# An antibody against a tryptophan-bearing surface of PPT2

A tryptophan sits on a helix of human lysosomal thioesterase PPT2, with a proline, a glutamate and a phenylalanine nearby. Its broad indole ring faces the loops of the starting antibody Fv.

Target sequence: SYKPVIVVHGLFDSSYSFRHLLEYINETHPGTVVTVLDLFDGRESLRPLWEQVQGFREAVVPIMAKAPQGVHLICYSQGGLVCRALLSVMDDHNVDSFISLSSPQMGQYGDTDYLKWLFPTSMRSNLYRICYSPWGQEFSICNYWHDPHHDDLYLNASSFLALINGERDHPNATVWRKNFLRVGHLVLIGGPDDGVITPWQSSFFGFYDANETVLEMEEQLVYLRDSFGLKTLLARGAIVRCPMAGISHTAWHSNRTLYETCIEPWLS

Starting antibody: VH: QVQLVQSGAEVKKPGSSVKVSCKASGGTFSDYAISWVRQAPGQGLEYLGYIIPIFGTANYNEKFKGRVTITADKSTSTAYMELSSLRSEDTAVYYCARQDYYEGSYYFDYWGQGTMVTVSS VL: DVVMTQSPLSLPVTLGQPASISCRSSQSLVYSDGNTYLNWFQQRPGQSPRRLIYKVSNRDSGVPDRFSGSGSGTDFTLKISRVEAEDVGVYYCMQGTHWPYTFGQGTKLEIK

Here is the predicted structure of the unmutated complex.
């Protein structure tokens, strides 16, 4: 039989968004137990990410306990950050495939799905004033906002991303790295036509330098120092990169070709 | 010059609700936090919550157990605070405020004039 | 919630003399960015509050230099070097590090 699959949704999202993904899994892996976690839906997805991690942790523990052979995670958009933090804080997780579906793993420096039509592109250059403050960090968007022109503020004020990336010292960093490294495979999915994740290479642990030139994963300091295990995972052959063009941000979980190419092979 | 102008005083019966408005003029609105703070007669200040209008949602003090709703209308530069299931202890002056923070610059602190809400039978 | 405790609660002062108000928090107000989000507010009779001091020691625009703030961690002080008649009112400390943000009880400053 197939390992159970746990699905974690993104910003302003809910479990209903994954109905097509559920259909695809049922067709190719009949009998697979799939749980789409129905927590922090809609506007609740703006709650601080550490609060979300705690809630999702409580939900996944009984599922993992009932599946000693392991589970898979499929984590979409903001949900990919929740899942990565989850894997870091759980010393007893049994995740085989962590499938990160167009997630801003190195941060976001662009408009969100529902905000981009209201604000000009210059808004991204000013959001650091809100986000790099205690009151801004009470919203999930600010927990992974990464302004490449104010990296010092990011490094000091981020209550989430700078910590789970090991970009700021934390007493648990060594334990978090050890826990994350227990994952069997890290499957990175995203593409140039996403339209929301900015830069889209954030889904592959790439990000802007100060000139807004994208540095790929292997050029990032967190990779080179192996801060949370990326270099180790790559050396094991445990990182799978699955870029796909032509898919917009809201279509990743409803595109059959994407599923068959990038997701299906990892659902053993 | 930023100004925050609130709606007028209200007298309400217990169990009803009140919606106070806060209109900003003379500056930007969407990318700053708009806070709501109240002051019961002869008492200190108490934080209800705040909204960052570009995110379209607010952060609430859980003390109010879902009785408070804070919203913003970007097109009119107006924030609103609605308090439901009113009790006599909700009698207070309700203030909106905007705090302007950014690195390397002077901060500005802007408060509305206050809205007296009286809850009596 | 972080409890903010002010002392004294009532402060009669002779015009022209110094005044000092203390504020203590139930936990450290130092945020991860190294800043301490401790503010001081003045509320003159019949008026809205006005922020005087932000981040422990920084005066807001238009605040006279006779107002100064100091402190660290959990213990903070607002000082007025020479009290003037216009300084009558209630002074509040407020922490902005830990949600929900909280105020001290207030210190009523009066001219005796």

All structures and outcomes here come from computation, with nothing measured in a laboratory. Antibody residues are marked HC (heavy chain) or LC (light chain) and numbered sequentially along each chain; unmarked residues belong to PPT2. Each candidate is built from and compared with the reference, the best design so far.

## 1. HC 101 and LC 101

The candidate combines Y to F at HC position 101 with Y to R at LC position 101, and predicted binding is about the same. In CDR-H3, the phenylalanine keeps the contact with W135 and adds I130. In CDR-L3, the arginine forms a salt bridge with E138 but gives up tyrosine's packing and backbone hydrogen bond to W135. Gains and losses may cancel, and the starting design remains the reference.

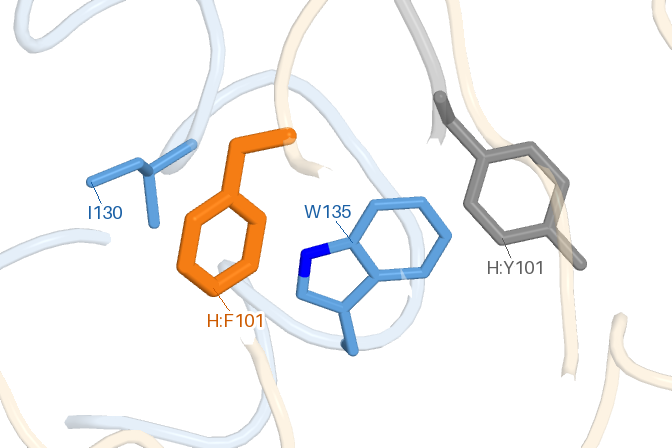
Y to F at HC position 101 near I130 and W135, with the old binder overlaid on the new pose: old side chain gray, new orange, target residues blue. Here and below, any dashes link polar atoms that lie close in one sampled model; the description keeps to bonds found in a majority of the models.

## 2. HC 99, HC 101 and LC 101

With Q to V at HC position 99 added to the same two replacements, predicted binding is stronger. The CDR-H3 glutamine has no stable target contact, whereas valine rests against W135. HC F101 meets I130, S133 and W135, and LC R101 now touches W135 while pairing with E138. Only the valine distinguishes this candidate from the first, suggesting that a compact nonpolar group suits the indole in this setting. All three replacements enter the reference.

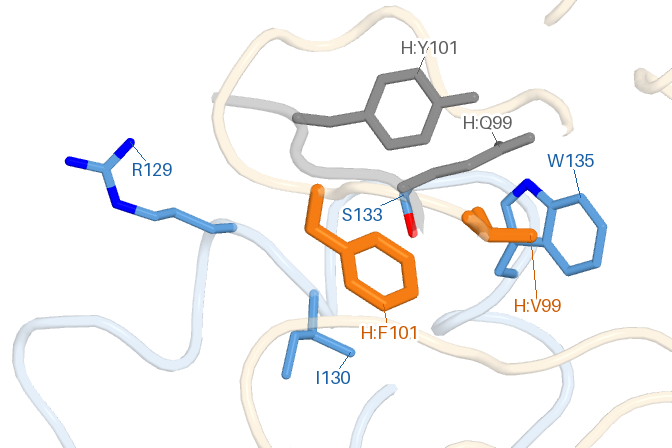
Y to F at HC position 101 and Q to V at HC position 99, with R129, I130, S133 and W135.

## 3. LC 32

Replacing S with R at LC position 32 leaves predicted binding essentially unchanged. This CDR-L1 serine hydrogen-bonds to the N156 backbone. Arginine instead lies along A157 and S159, near the like charge of R168, and the backbone bond between LC D33 and N156 disappears. These costs plausibly offset the new packing, and the reference stands.

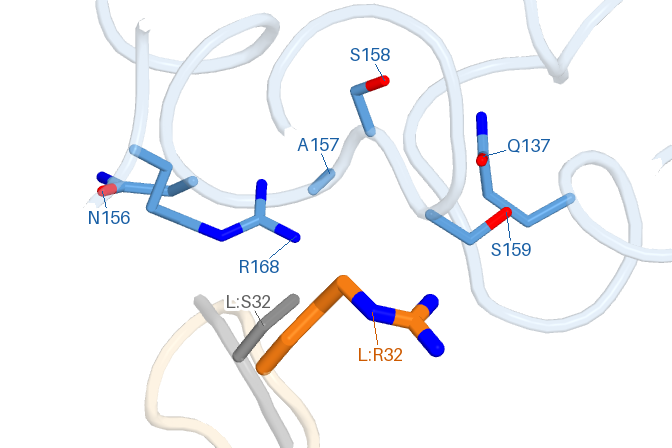
S to R at LC position 32, with N156, A157, S159 and R168.

## 4. LC 31 and LC 39

Predicted binding is weaker when Y to W at LC position 31 accompanies N to Y at LC position 39. Within CDR-L1, the larger ring at LC 31 extends from P134 to Y132, S133, Q137 and A157, while neither residue at LC 39 steadily engages the target. HC Y47 loses W135 and HC F101 loses S133. The contacts do not clearly explain the decline, and neither replacement is kept.

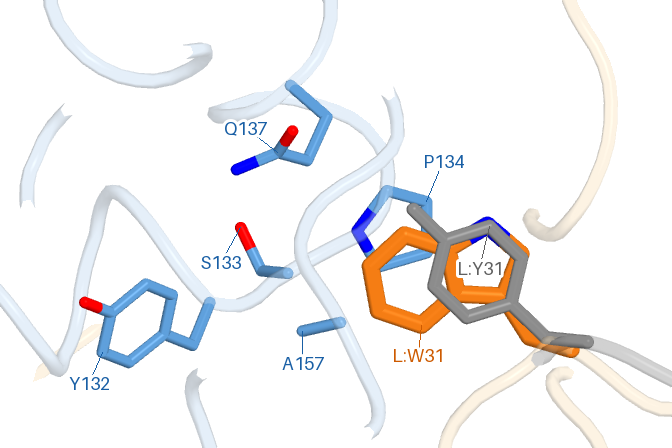
Y to W at LC position 31, with Y132, S133, P134, Q137 and A157.

## 5. HC 106

Y to N at HC position 106 makes little difference to predicted binding. The CDR-H3 tyrosine covers S133 and P134, contacts that the shorter asparagine lacks. Neighboring HC Y107 picks up P134, which may compensate. The reference retains tyrosine.

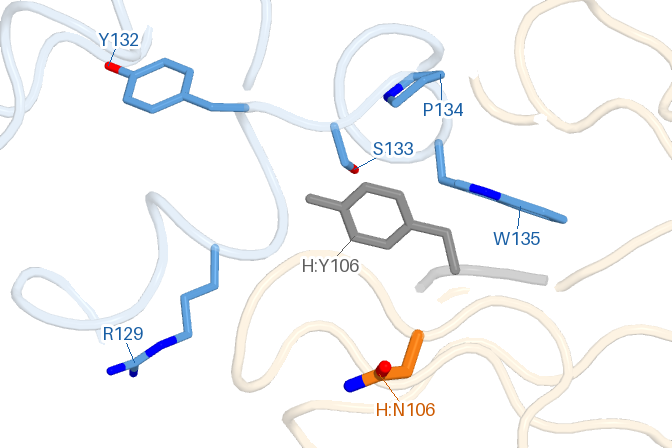
Y to N at HC position 106, near S133, P134 and W135.

## 6. HC 31, HC 57 and HC 102

Together, D to S at HC position 31, T to A at HC position 57 and Y to E at HC position 102 make predicted binding slightly stronger. HC 31, in CDR-H1, has no lasting contact either way. In CDR-H2, alanine keeps threonine's contact with F139 but loses L46. In CDR-H3, glutamate only grazes R129, against which tyrosine packs. Attraction between these opposite charges could help, but no replacement is isolated. All three carry forward.

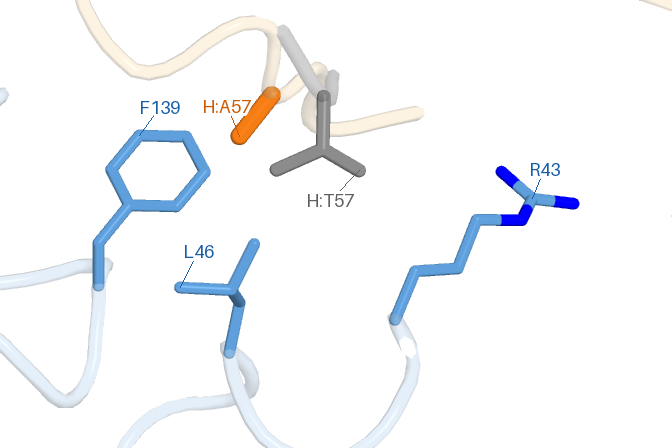
T to A at HC position 57, with R43, L46 and F139.

## 7. LC 32

On the updated reference, S to R at LC position 32 again yields similar predicted binding. The loop trades its hydrogen bonds to N156 for packing against A157 and S159, close to the positive R168. Elsewhere, HC F55 gains Y114 and loses F139. The arginine is not adopted.

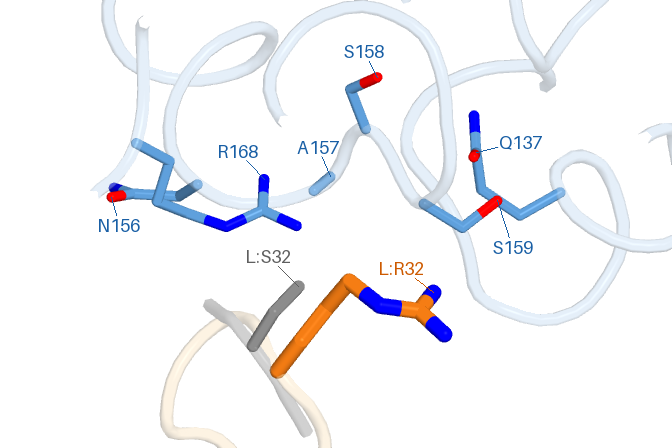
S to R at LC position 32, beside N156 through S159 and R168.

## 8. LC 32

With S to W at LC position 32, predicted binding holds level. The tryptophan hydrogen-bonds to the A157 backbone and spreads over S158, S159, L163 and R168. It brings no charge repulsion, but the bonds from LC S32 and LC D33 to N156 are still lost. Wider coverage apparently offers no net benefit, so the reference is unchanged.

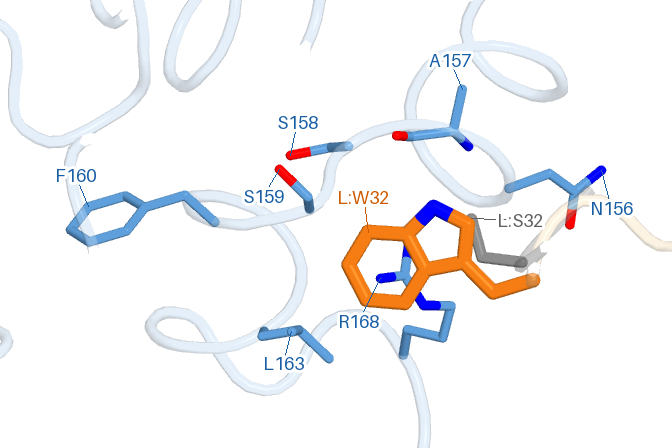
S to W at LC position 32, with A157, S158, S159, L163 and R168.

## 9. HC 57, LC 31 and LC 32

This candidate carries A to G at HC position 57, Y to W at LC position 31 and S to R at LC position 32; predicted binding scarcely moves. The tryptophan broadens contact around P134, and the arginine bonds to the backbone of A157 in place of N156. Glycine, lacking alanine's methyl group, merely brushes F139, while HC Y47 and HC F108 lose W135. Heavy-chain losses may balance light-chain gains, and nothing is retained.

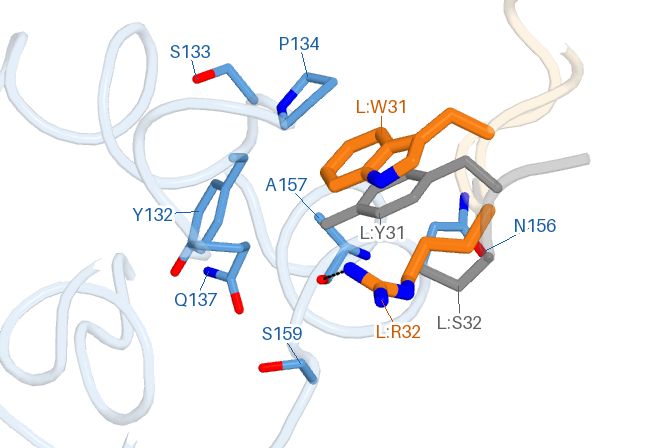
Y to W at LC position 31 and S to R at LC position 32, near P134, Q137, N156 and A157.

## 10. LC 31

Alone, Y to W at LC position 31 leaves predicted binding about where it is. The indole adds Y132, S133, Q137 and A157 to the P134 contact, but LC D33 loses its backbone bond to N156. This points to LC Y39, or its pairing with tryptophan, as the liability in candidate 4, although the references differ. The current reference stays.

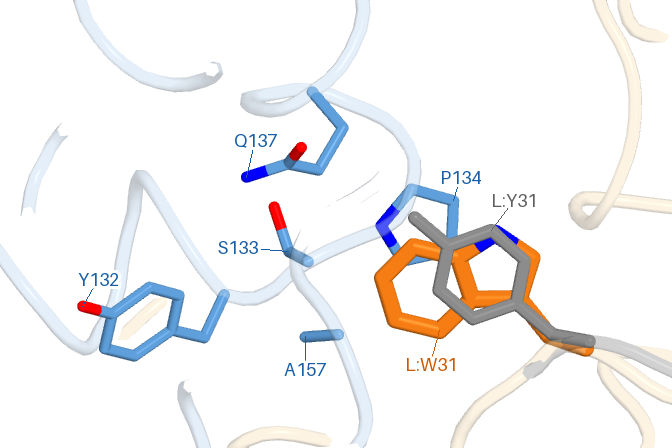
Y to W at LC position 31, beside Y132, S133, P134, Q137 and A157.

## 11. HC 57, LC 32 and LC 34

Predicted binding is much the same after A to G at HC position 57, S to R at LC position 32 and G to S at LC position 34. Packing against F139 thins at HC 57, and the arginine again shifts the backbone hydrogen bond from N156 to A157. LC 34, in CDR-L1, finds no steady partner as glycine or serine. None is carried forward.

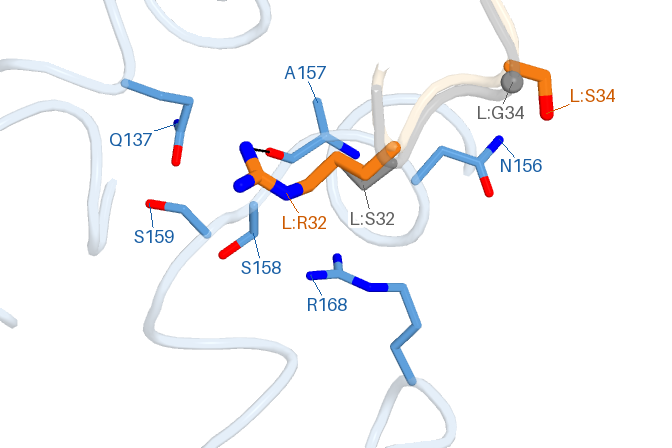
S to R at LC position 32 and G to S at LC position 34, with N156, A157, S159 and R168.

## 12. HC 107, LC 31, LC 32 and LC 39

Y to G at HC position 107 joins three LC replacements: Y to W at position 31, S to R at position 32 and N to Y at position 39. Predicted binding is slightly stronger. LC W31 widens the contact around P134, and LC R32 lies along N156, A157 and S159, again at the expense of the hydrogen bonds to N156. HC G107 only skims W135, and neither the tyrosine it replaces nor LC Y39 holds a target contact.

Removing a bulky CDR-H3 ring might make room for LC Y39 between the chains, which would fit candidate 4, but the contacts do not establish this. All four replacements enter the reference.

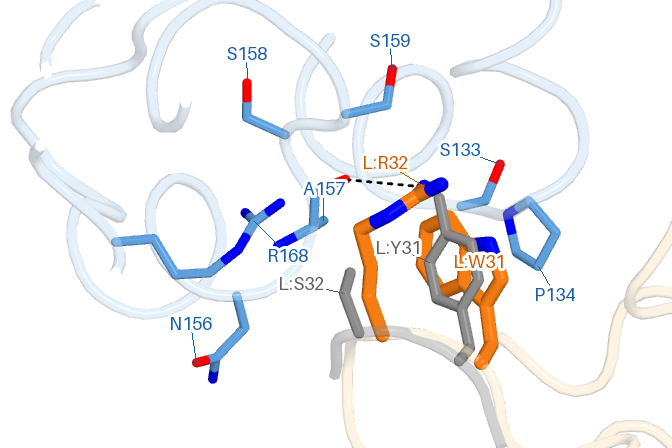
Y to W at LC position 31 and S to R at LC position 32, with P134, A157, S159 and R168.

## 13. LC 32 and LC 33

R to Q at LC position 32 and D to T at LC position 33 produce no appreciable change in predicted binding. Glutamine preserves the bond to the A157 backbone, adds one to S159 and removes the positive charge beside R168. Threonine settles against N156 and A157, where aspartate hardly reaches N156. Perhaps offsetting this, HC I52 loses I130 and HC F101 loses R129 and S133. The reference holds.

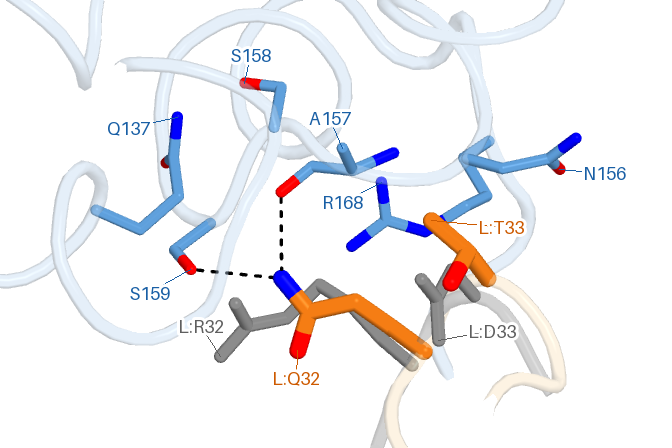
R to Q at LC position 32 and D to T at LC position 33, with N156, A157, S159 and R168.

## 14. HC 57, HC 101 and LC 32

Combining A to L at HC position 57, F to Y at HC position 101 and R to S at LC position 32 makes predicted binding weaker. Leucine reaches beyond F139 to L46 and R47, tyrosine loses S133, and serine exchanges arginine's contacts for a bond to the N156 backbone. HC I52 also loses I130, and HC F55 loses L127. Leucine's bulk may displace CDR-H2, though the three effects cannot be separated. The candidate is set aside.

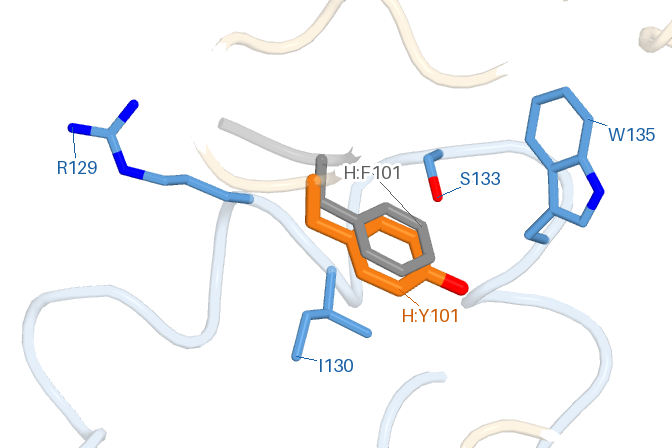
F to Y at HC position 101, with R129, I130, S133 and W135.

## What PPT2 asks of a binder

Candidate 12 is the best overall, with far stronger predicted binding than the starting antibody and a confidently modelled interface.

Final antibody: VH: QVQLVQSGAEVKKPGSSVKVSCKASGGTFSSYAISWVRQAPGQGLEYLGYIIPIFGAANYNEKFKGRVTITADKSTSTAYMELSSLRSEDTAVYYCARVDFEEGSYGFDYWGQGTMVTVSS VL: DVVMTQSPLSLPVTLGQPASISCRSSQSLVWRDGNTYLYWFQQRPGQSPRRLIYKVSNRDSGVPDRFSGSGSGTDFTLKISRVEAEDVGVYYCMQGTHWPRTFGQGTKLEIK

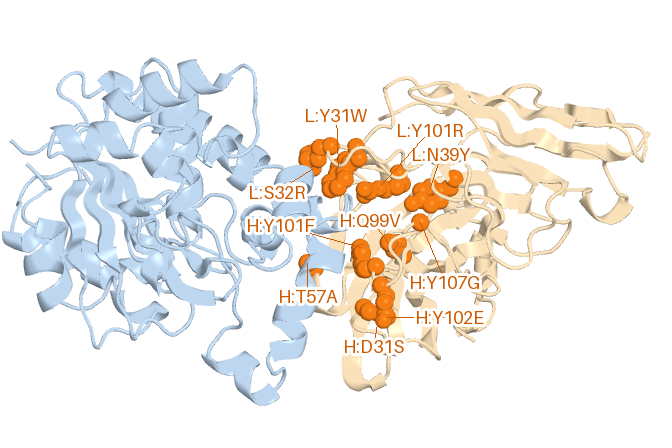
The whole complex, with PPT2 pale blue, the antibody pale orange and side chains that differ from the start as orange spheres.

The predictions favor nonpolar and aromatic side chains around W135, supplied by HC Y50, V99, F101, Y106 and F108. The valine has the clearest support, in company with HC F101 and LC R101, whose positive charge pairs with E138. Alongside, hydrophobic HC I52 and F55 cover I130 and F139, with a small alanine at HC 57. An aromatic ring at LC 31 covers P134, while LC 32 tolerates small, large, neutral and positive residues.

The predictions discourage leucine at HC 57 combined with tyrosine at HC 101 and serine at LC 32. They also disfavor the LC W31 and Y39 pair without accompanying replacements such as HC G107. Larger side chains at LC 31 or LC 32 touch more of PPT2, but alone they leave predicted binding unchanged.